Substitutions in a nanobody against a Streptomyces toluene-4-monooxygenase system B family protein

The target, a toluene-4-monooxygenase system B family protein from Streptomyces, or possibly one domain of it: MSAIFIRAVFDGDLMVRLIPIDDTDSVASVAEAIAHQAVGTMVFPQDRPIGVWHDENLLDPKDTVGAVGIAPMDVLRVAYV

The starting nanobody, numbered sequentially along the chain: EVQLQASGGGLVQAGGSLRLSCAASGRTFSIDTMAWFRQAPGKEREFVTAIRLILDTTSYTDSVKGRFTISRDNAKNTVYLEMNSLKPEDTAVYYCATTVLFFLYITRKEELYNYWGQGTQVTVSS

Co-folded model of the target and the binder:
Amino acid sequence: MSAIFIRAVFDGDLMVRLIPIDDTDSVASVAEAIAHQAVGTMVFPQDRPIGVWHDENLLDPKDTVGAVGIAPMDVLRVAYV
Amino acid sequence: EVQLQASGGGLVQAGGSLRLSCAASGRTFSIDTMAWFRQAPGKEREFVTAIRLILDTTSYTDSVKGRFTISRDNAKNTVYLEMNSLKPEDTAVYYCATTVLFFLYITRKEELYNYWGQGTQVTVSS
Repeated sequence: MSAIFIRAVFDGDLMVRLIPIDDTDSVASVAEAIAHQAVGTMVFPQDRPIGVWHDENLLDPKDTVGAVGIAPMDVLRVAYV
Repeated sequence: EVQLQASGGGLVQAGGSLRLSCAASGRTFSIDTMAWFRQAPGKEREFVTAIRLILDTTSYTDSVKGRFTISRDNAKNTVYLEMNSLKPEDTAVYYCATTVLFFLYITRKEELYNYWGQGTQVTVSS
């Protein structure tokens, strides 16, 4: 038992979405899950790099959820950069 | 900065096999995607295949699917391209390239790749 929910916001999306994540997931894989909900529907897909933020901290896509210390119902923001 | 060394090219008969290597050095921890491009005489350089190092996913151009396999050795910061069932149309200079920027999916646009190796010649005779 290890899944937690976080509040996901992709820049330009009208919705805040609940996304289940596990502390062994990479930030990169969490970003893909968030983008899957928003890009191609509410957000126009772009061939640009993305960033993932926890509060004001830009996350390293190699880090895991557990290493970053993401807690239940934390907000993660994703945007094209 | 990242330096790339491509090797393993050569002359082979149609139907044969080759294994290319792309060794990365420098700030290799920042690499997101390693890709192979190729340029045949008189043609524009084209995407062949790539692997995302964090997400461990791959992409192949249609003409090489089922024949080429990209793989990696994290201990050596090296990516391999195993080329099987080679055809004369596979004749080209093969380049490896990397991007250090995080993308949602593998980009095939060469202008988005930050670092490039010197090419290695692959020649497939009929």

All structures here are computed rather than measured, so every effect on binding is a prediction.

Step 1. L104F and Y105F, both in CDR3, together score below the starting design, which remains the working design. Binder Leu104 lies against target Ala35, Ile50 and Tyr80, while binder Tyr105 hydrogen bonds to the backbone of target Gln46. The variant cannot be placed reliably on the target. Extra bulk at 104 or the missing hydroxyl at 105 could be responsible.

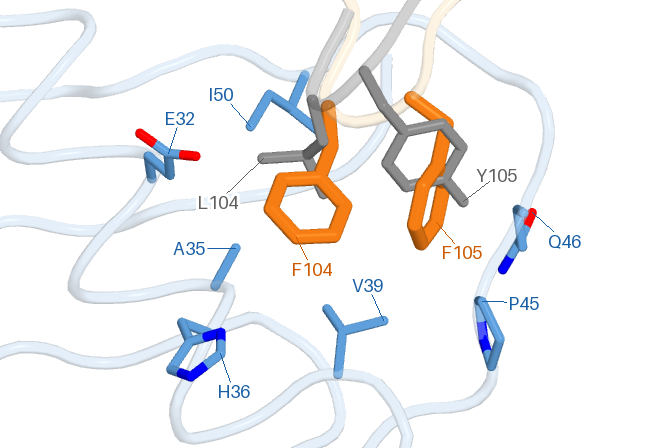
L104F and Y105F near target Ala35, Gln46 and Ile50, with old side chains gray, new ones orange and target residues blue. Here and below, any dashes link polar atoms that lie close in one sampled model; a bond that most other predictions lack is treated as absent in the text.

Step 2. Combining I54Y in CDR2 with F102L in CDR3 gives a poorer predicted binder, and neither is kept. Binder Ile54 rests against target Ala28, Pro61 and Lys62. Binder Phe102 covers target Ala28, Ala31, Ile50 and Pro61, and forms a backbone-to-backbone hydrogen bond with Ile50. The variant has no dependable binding arrangement. Both substitutions reshape side chains that share one patch, so their effects cannot be separated.

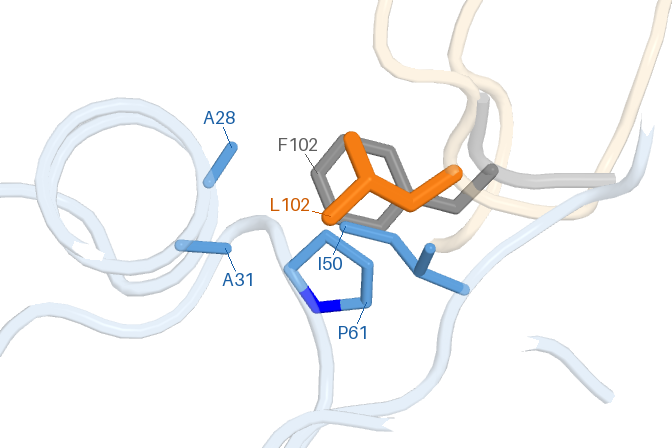
F102L beside target Ala28, Ala31, Ile50 and Pro61.

Step 3. The CDR3 pair F102Y and L112N is predicted to stabilize the complex, and both enter the working design. Binder Tyr102 keeps the contacts with target Ala28, Ile50 and Pro61 and the backbone bond to Ile50, trading the Ala31 contact for a hydrogen bond to target Glu32. Binder Phe103 also gains contact with target Asp47, and binder Leu104 with Glu32. Binder residue 112 only grazes Asp47 as either leucine or asparagine. The new hydrogen bond is a plausible explanation, but neither substitution is tested alone.

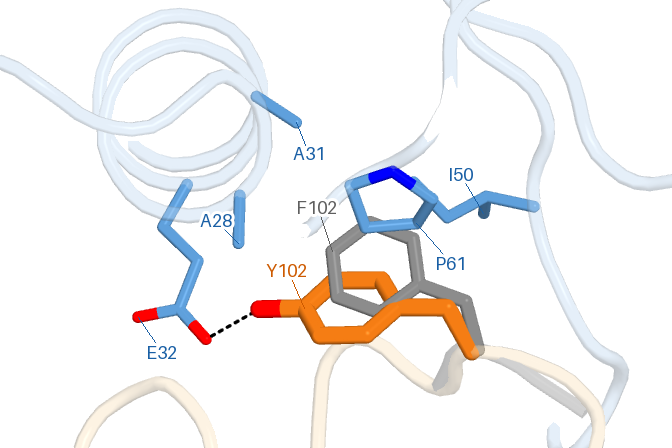
F102Y among target Ala28, Ala31, Glu32, Ile50 and Pro61.

Step 4. With L55M in CDR2, the nanobody scores above the working design, and methionine is carried forward. Binder residue 55 touches Ala28, Ser29 and Glu32 on a target helix both before and after, so the contacts do not explain the gain. The longer, unbranched methionine may settle more easily against the helix.

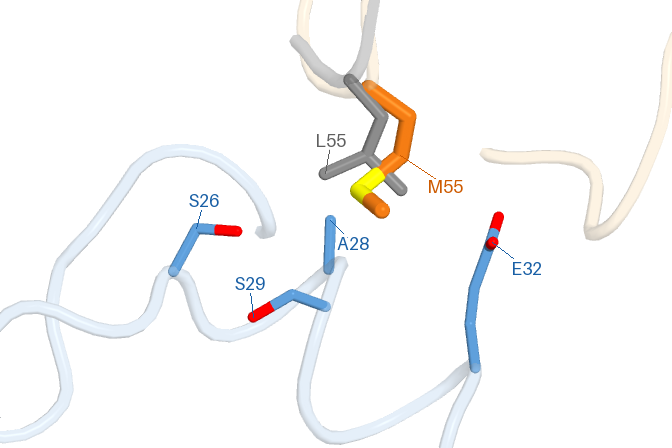
L55M beside target Ser26, Ala28, Ser29 and Glu32.

Step 5. L101I in CDR3 makes a much poorer predicted binder and is dropped. Binder Leu101 leans on target Pro49, whereas the isoleucine variant finds no reliable position on the target. The two side chains are isomers, which points to shape as the cause. Isoleucine branches next to the backbone and may disturb the loop conformation.

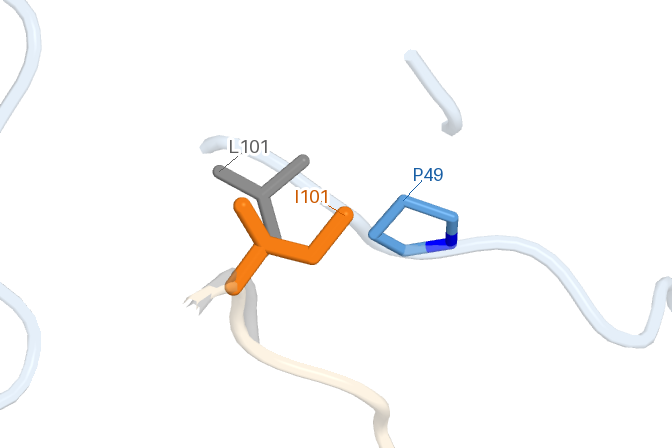
L101I next to target Pro49.

Step 6. L104G is predicted to destabilize the complex greatly, so leucine stays. In the working design, this CDR3 side chain sits among target Phe10, Glu32, Ala35, Ile50 and Tyr80, a mostly nonpolar site where helix and strands meet. The glycine variant yields no trustworthy model of the complex. Removing the side chain presumably leaves that site unfilled and also loosens the loop.

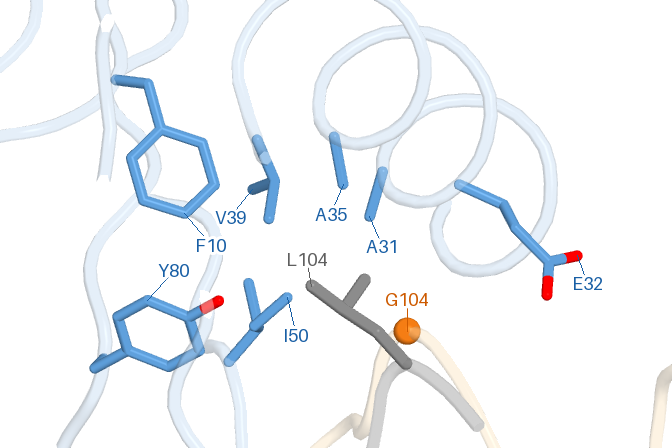
L104G with target Phe10, Glu32, Ala35, Ile50 and Tyr80.

Step 7. For K109G in CDR3, the result is about level with the working design, which keeps its lysine. Binder Lys109 lies against target Asp47 and forms a salt bridge with it. Glycine hardly reaches Asp47, and binder Glu111 now sits near that like charge. The salt bridge seems to contribute little, as often happens when water competes for both charged groups.

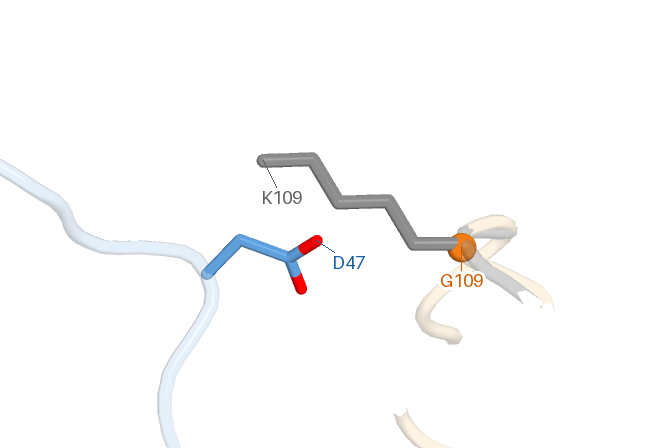
K109G next to target Asp47.

Step 8. D32A in CDR1 leaves predicted binding essentially unchanged and is not adopted. Binder residue 32 has no consistent contact with the target as either aspartate or alanine. A neutral outcome is reasonable when a substitution neither removes an interaction nor supplies one.

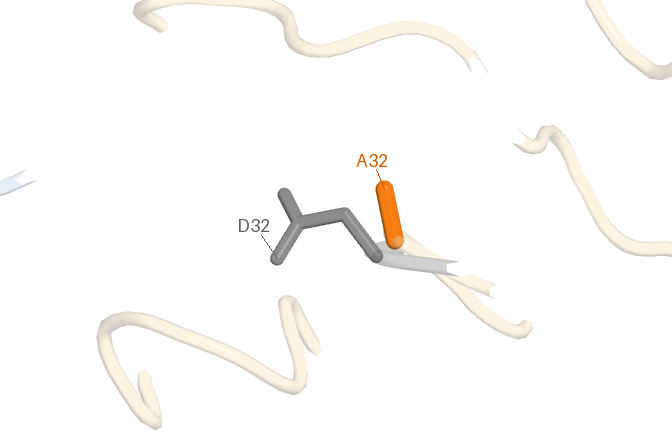
D32A, with no target residue close enough to be drawn.

Step 9. R52N in CDR2 produces a better predicted binder, which becomes the working design. Binder Arg52 forms a salt bridge with target Glu32, while Asn52 makes no lasting target contact. Elsewhere, binder Asp32 gains a salt bridge with target Lys62. Removing the long, charged arginine may let the loops seat more comfortably, although the contacts alone do not establish why the exchange helps.

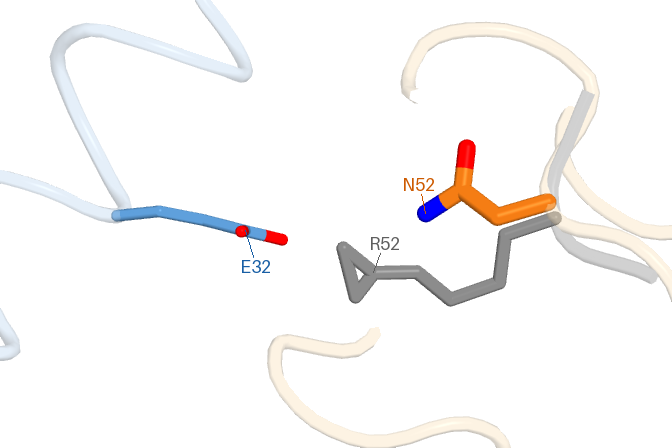
R52N near target Glu32.

Step 10. D32A, now in the design carrying Asn52, again scores about the same, and aspartate is retained. This time the CDR1 substitution removes the salt bridge between binder Asp32 and target Lys62, and alanine makes no regular contact in its place. Since that loss costs little, the bridge is unlikely to account for the gain in step 9.

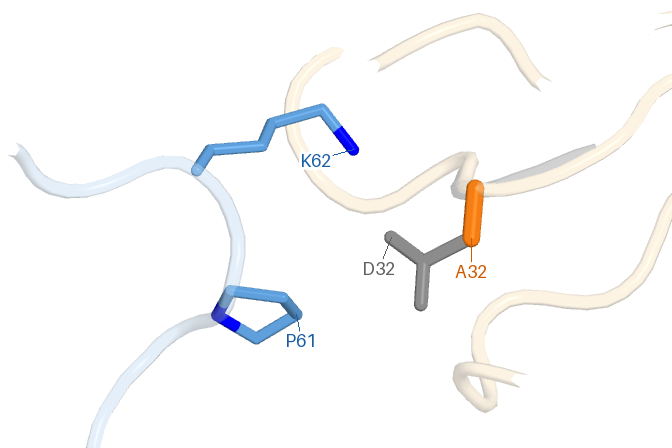
D32A near target Pro61 and Lys62.

Step 11. Together, L101A and L104Y score far below the working design and are discarded. In CDR3, binder Leu101 covers target Pro49, and binder Leu104 fills the site around target Phe10, Ala35, Ile50 and Tyr80. No reliable complex emerges for the variant. Alanine may be too short for the first role and tyrosine too large for the second, but this pair cannot tell us how the cost divides.

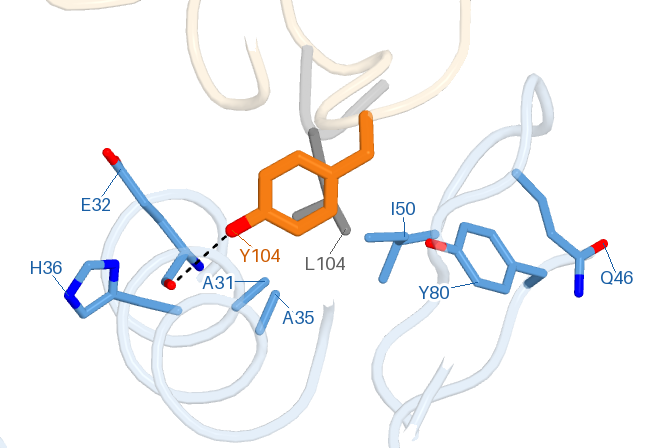
L104Y with target Glu32, Ala35, Ile50 and Tyr80.

Step 12. L101Y is predicted to destabilize the complex, and the working design stands. Binder Tyr101 still touches target Pro49, as leucine does, so no lost contact explains the decline. Aromatic rings often stack well on proline, yet leucine does better here than either tyrosine or isoleucine. This CDR3 position appears to favor a particular side-chain shape.

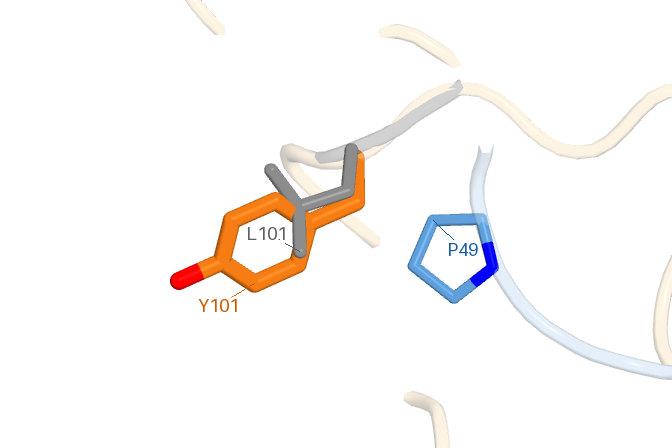
L101Y next to target Pro49.

Step 13. On its own, L104Y gives a far poorer predicted binder and is rejected. Binder Leu104 contacts target Phe10, Glu32, Ala35, Ile50 and Tyr80, but with tyrosine the nanobody cannot be positioned with any certainty. This substitution is thus enough to cause a loss like that in step 11. Taken with the glycine result, it suggests a site that needs filling but has little room for a large ring with a polar tip.

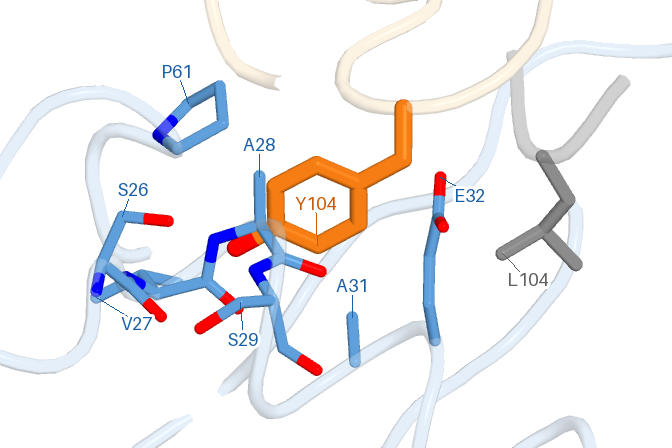
L104Y laid onto the earlier design's pose, with target Ala28, Ala31, Glu32 and Pro61.

Step 14. M55L, which restores the original CDR2 residue, scores below the working design, so methionine stays. Either side chain at binder position 55 touches target Ala28 and Ser29. With leucine, however, binder Tyr102 loses both its hydrogen bond and its packing with target Glu32, and binder Leu104 also loses contact with Glu32. The preference agrees with step 4, and in this background methionine may help seat CDR3 against the helix.

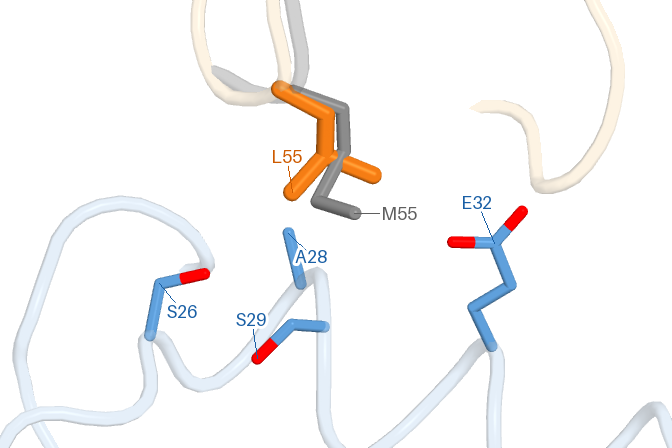
M55L beside target Ser26, Ala28, Ser29 and Glu32.

Step 15. The CDR3 substitutions L101E and Y105G are predicted to destabilize the complex severely, and neither is carried forward. Binder Leu101 rests on target Pro49, while binder Tyr105 by now only brushes target Val39. The variant has no credible placement. A charge is a poor match for the proline ring, and glycine may make the loop too flexible, so either could contribute.

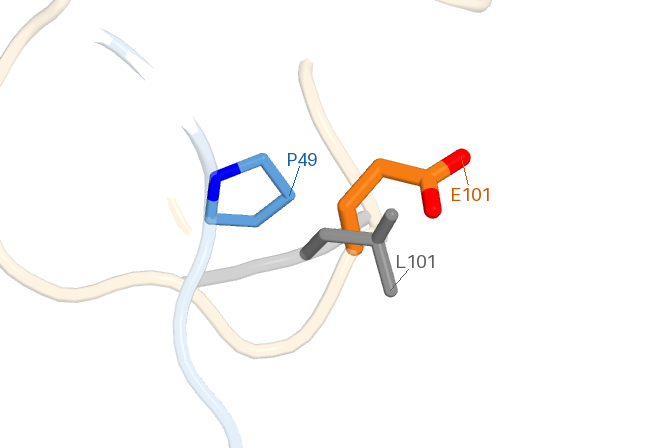
L101E laid onto the earlier design's pose, next to target Pro49.

Step 16. With I54W in CDR2, the nanobody is a much poorer predicted binder, and isoleucine is kept. Binder Ile54 fits between Ala28 on the target helix and Pro61 and Lys62 on a target loop. The tryptophan variant does not settle into a well-defined complex. Its double ring is probably too bulky for that space, a reading consistent with the tyrosine-containing pair in step 2.

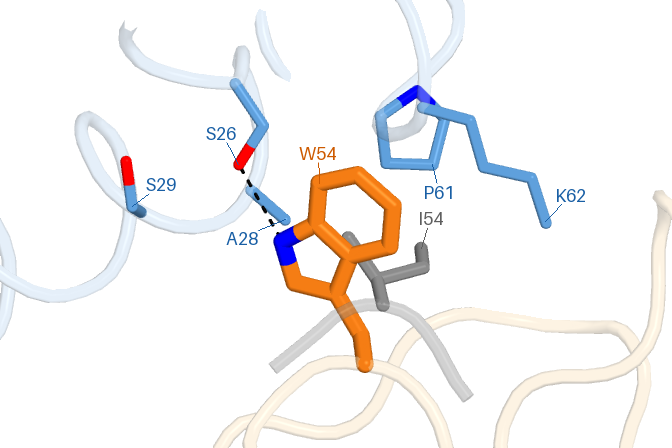
I54W among target Ala28, Ser29, Pro61 and Lys62.

Step 17. M55S scores far below the working design and is set aside. Binder Met55 in CDR2 covers target Ala28 and Ser29, whereas serine makes only a glancing contact with target Glu32. Binder Tyr102 gains a hydrogen bond to the Ala28 backbone but loses its packing against Glu32. Binder Leu104 also parts from target Tyr80, and binder Asp32 from target Lys62. A short polar side chain seems unable to support the surrounding interface, with methionine, leucine and serine ranking in that order.

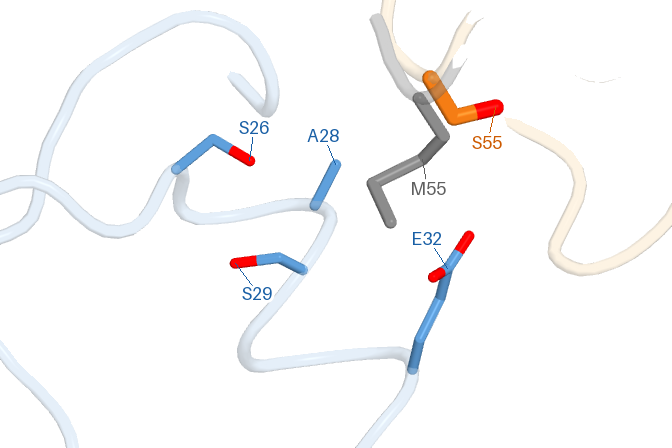
M55S beside target Ser26, Ala28, Ser29 and Glu32.

Step 18. Pairing I54V with M55L in CDR2 is predicted to destabilize the complex greatly, leaving the working design as it is. Binder Val54 keeps target Ala28 and Lys62 but no longer reaches Pro61. Binder Leu55 still touches target Ala28 and Ser29, while binder Tyr102 and Leu104 lose their interactions with target Glu32, as in step 14. Because M55L alone costs less, the shorter valine probably adds a penalty of its own.

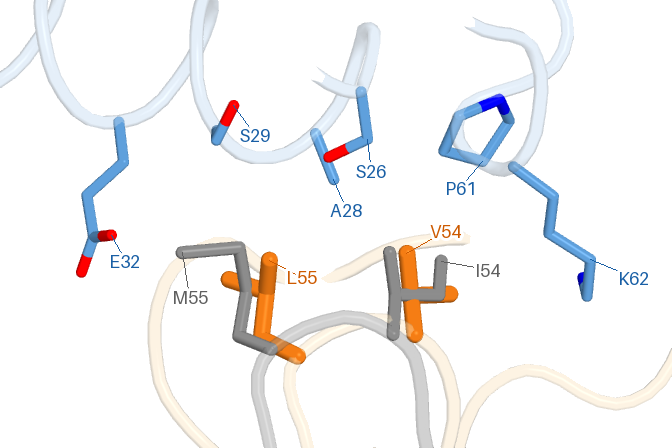
I54V and M55L with target Ala28, Ser29, Glu32, Pro61 and Lys62.

Step 19. N112H in CDR3 yields a far poorer predicted binder, so asparagine remains. Binder Asn112 has only marginal contact with target Asp47, yet the histidine variant cannot be modeled dependably on the target. So slight a contact does not explain the loss. Both leucine and asparagine allow a defined complex, so the histidine ring may disturb the shape of the loop itself.

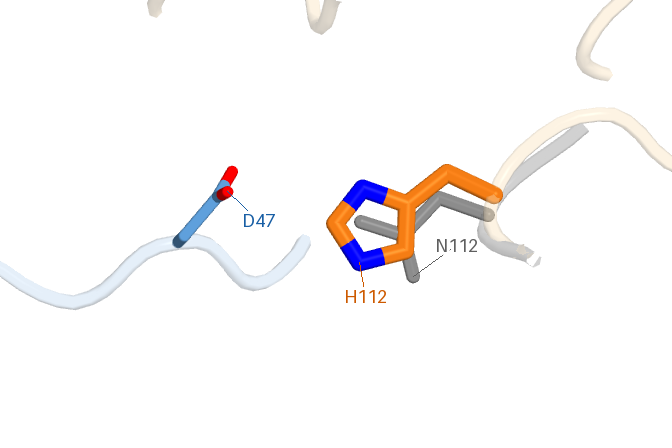
N112H near target Asp47.

The best design overall is the one reached in step 9, carrying R52N, L55M, F102Y and L112N. It is a far better predicted binder than the start, although confidence in its modeled interface is only moderate.

Its sequence is: EVQLQASGGGLVQAGGSLRLSCAASGRTFSIDTMAWFRQAPGKEREFVTAINLIMDTTSYTDSVKGRFTISRDNAKNTVYLEMNSLKPEDTAVYYCATTVLYFLYITRKEENYNYWGQGTQVTVSS

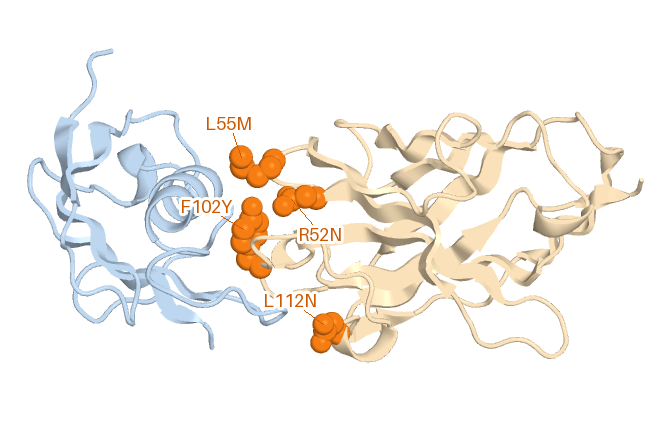
The final complex, with the target pale blue, the binder pale orange and the side chains that differ from the start as orange spheres.

For this target, the predictions favor a closely fitted, mostly nonpolar interface built around binder residues 101 to 104. Leucine is the preferred side chain at 101, over target Pro49, and at 104, among target Phe10, Ala35, Ile50 and Tyr80. Tyrosine at 102 combines ring packing with hydrogen bonds to target Glu32 and the Ile50 backbone, though its benefit is seen only together with Asn112. Binder Phe103 spans target Asp47, Arg48 and Pro49, but no alternative is tested there.

In CDR2, the predictions favor isoleucine at 54, reaching target Ala28, Pro61 and Lys62, and methionine at 55, along the target helix. At 52, neutral asparagine is preferred to arginine despite the lost salt bridge. The salt bridges from binder Asp32 and Lys109 each appear dispensable. Hydrogen bonds from the backbone of binder Phe29 and Ile31 to target Lys62, and from binder Thr107 to target Asp47, are present but untested.

The substitutions to avoid on these predictions are isoleucine or tyrosine at 101, glycine or tyrosine at 104, tryptophan and probably valine at 54, serine or leucine at 55, and histidine at 112. Overall, the models favor matching the size and shape of each nonpolar side chain to its site over adding bulk or preserving salt bridges.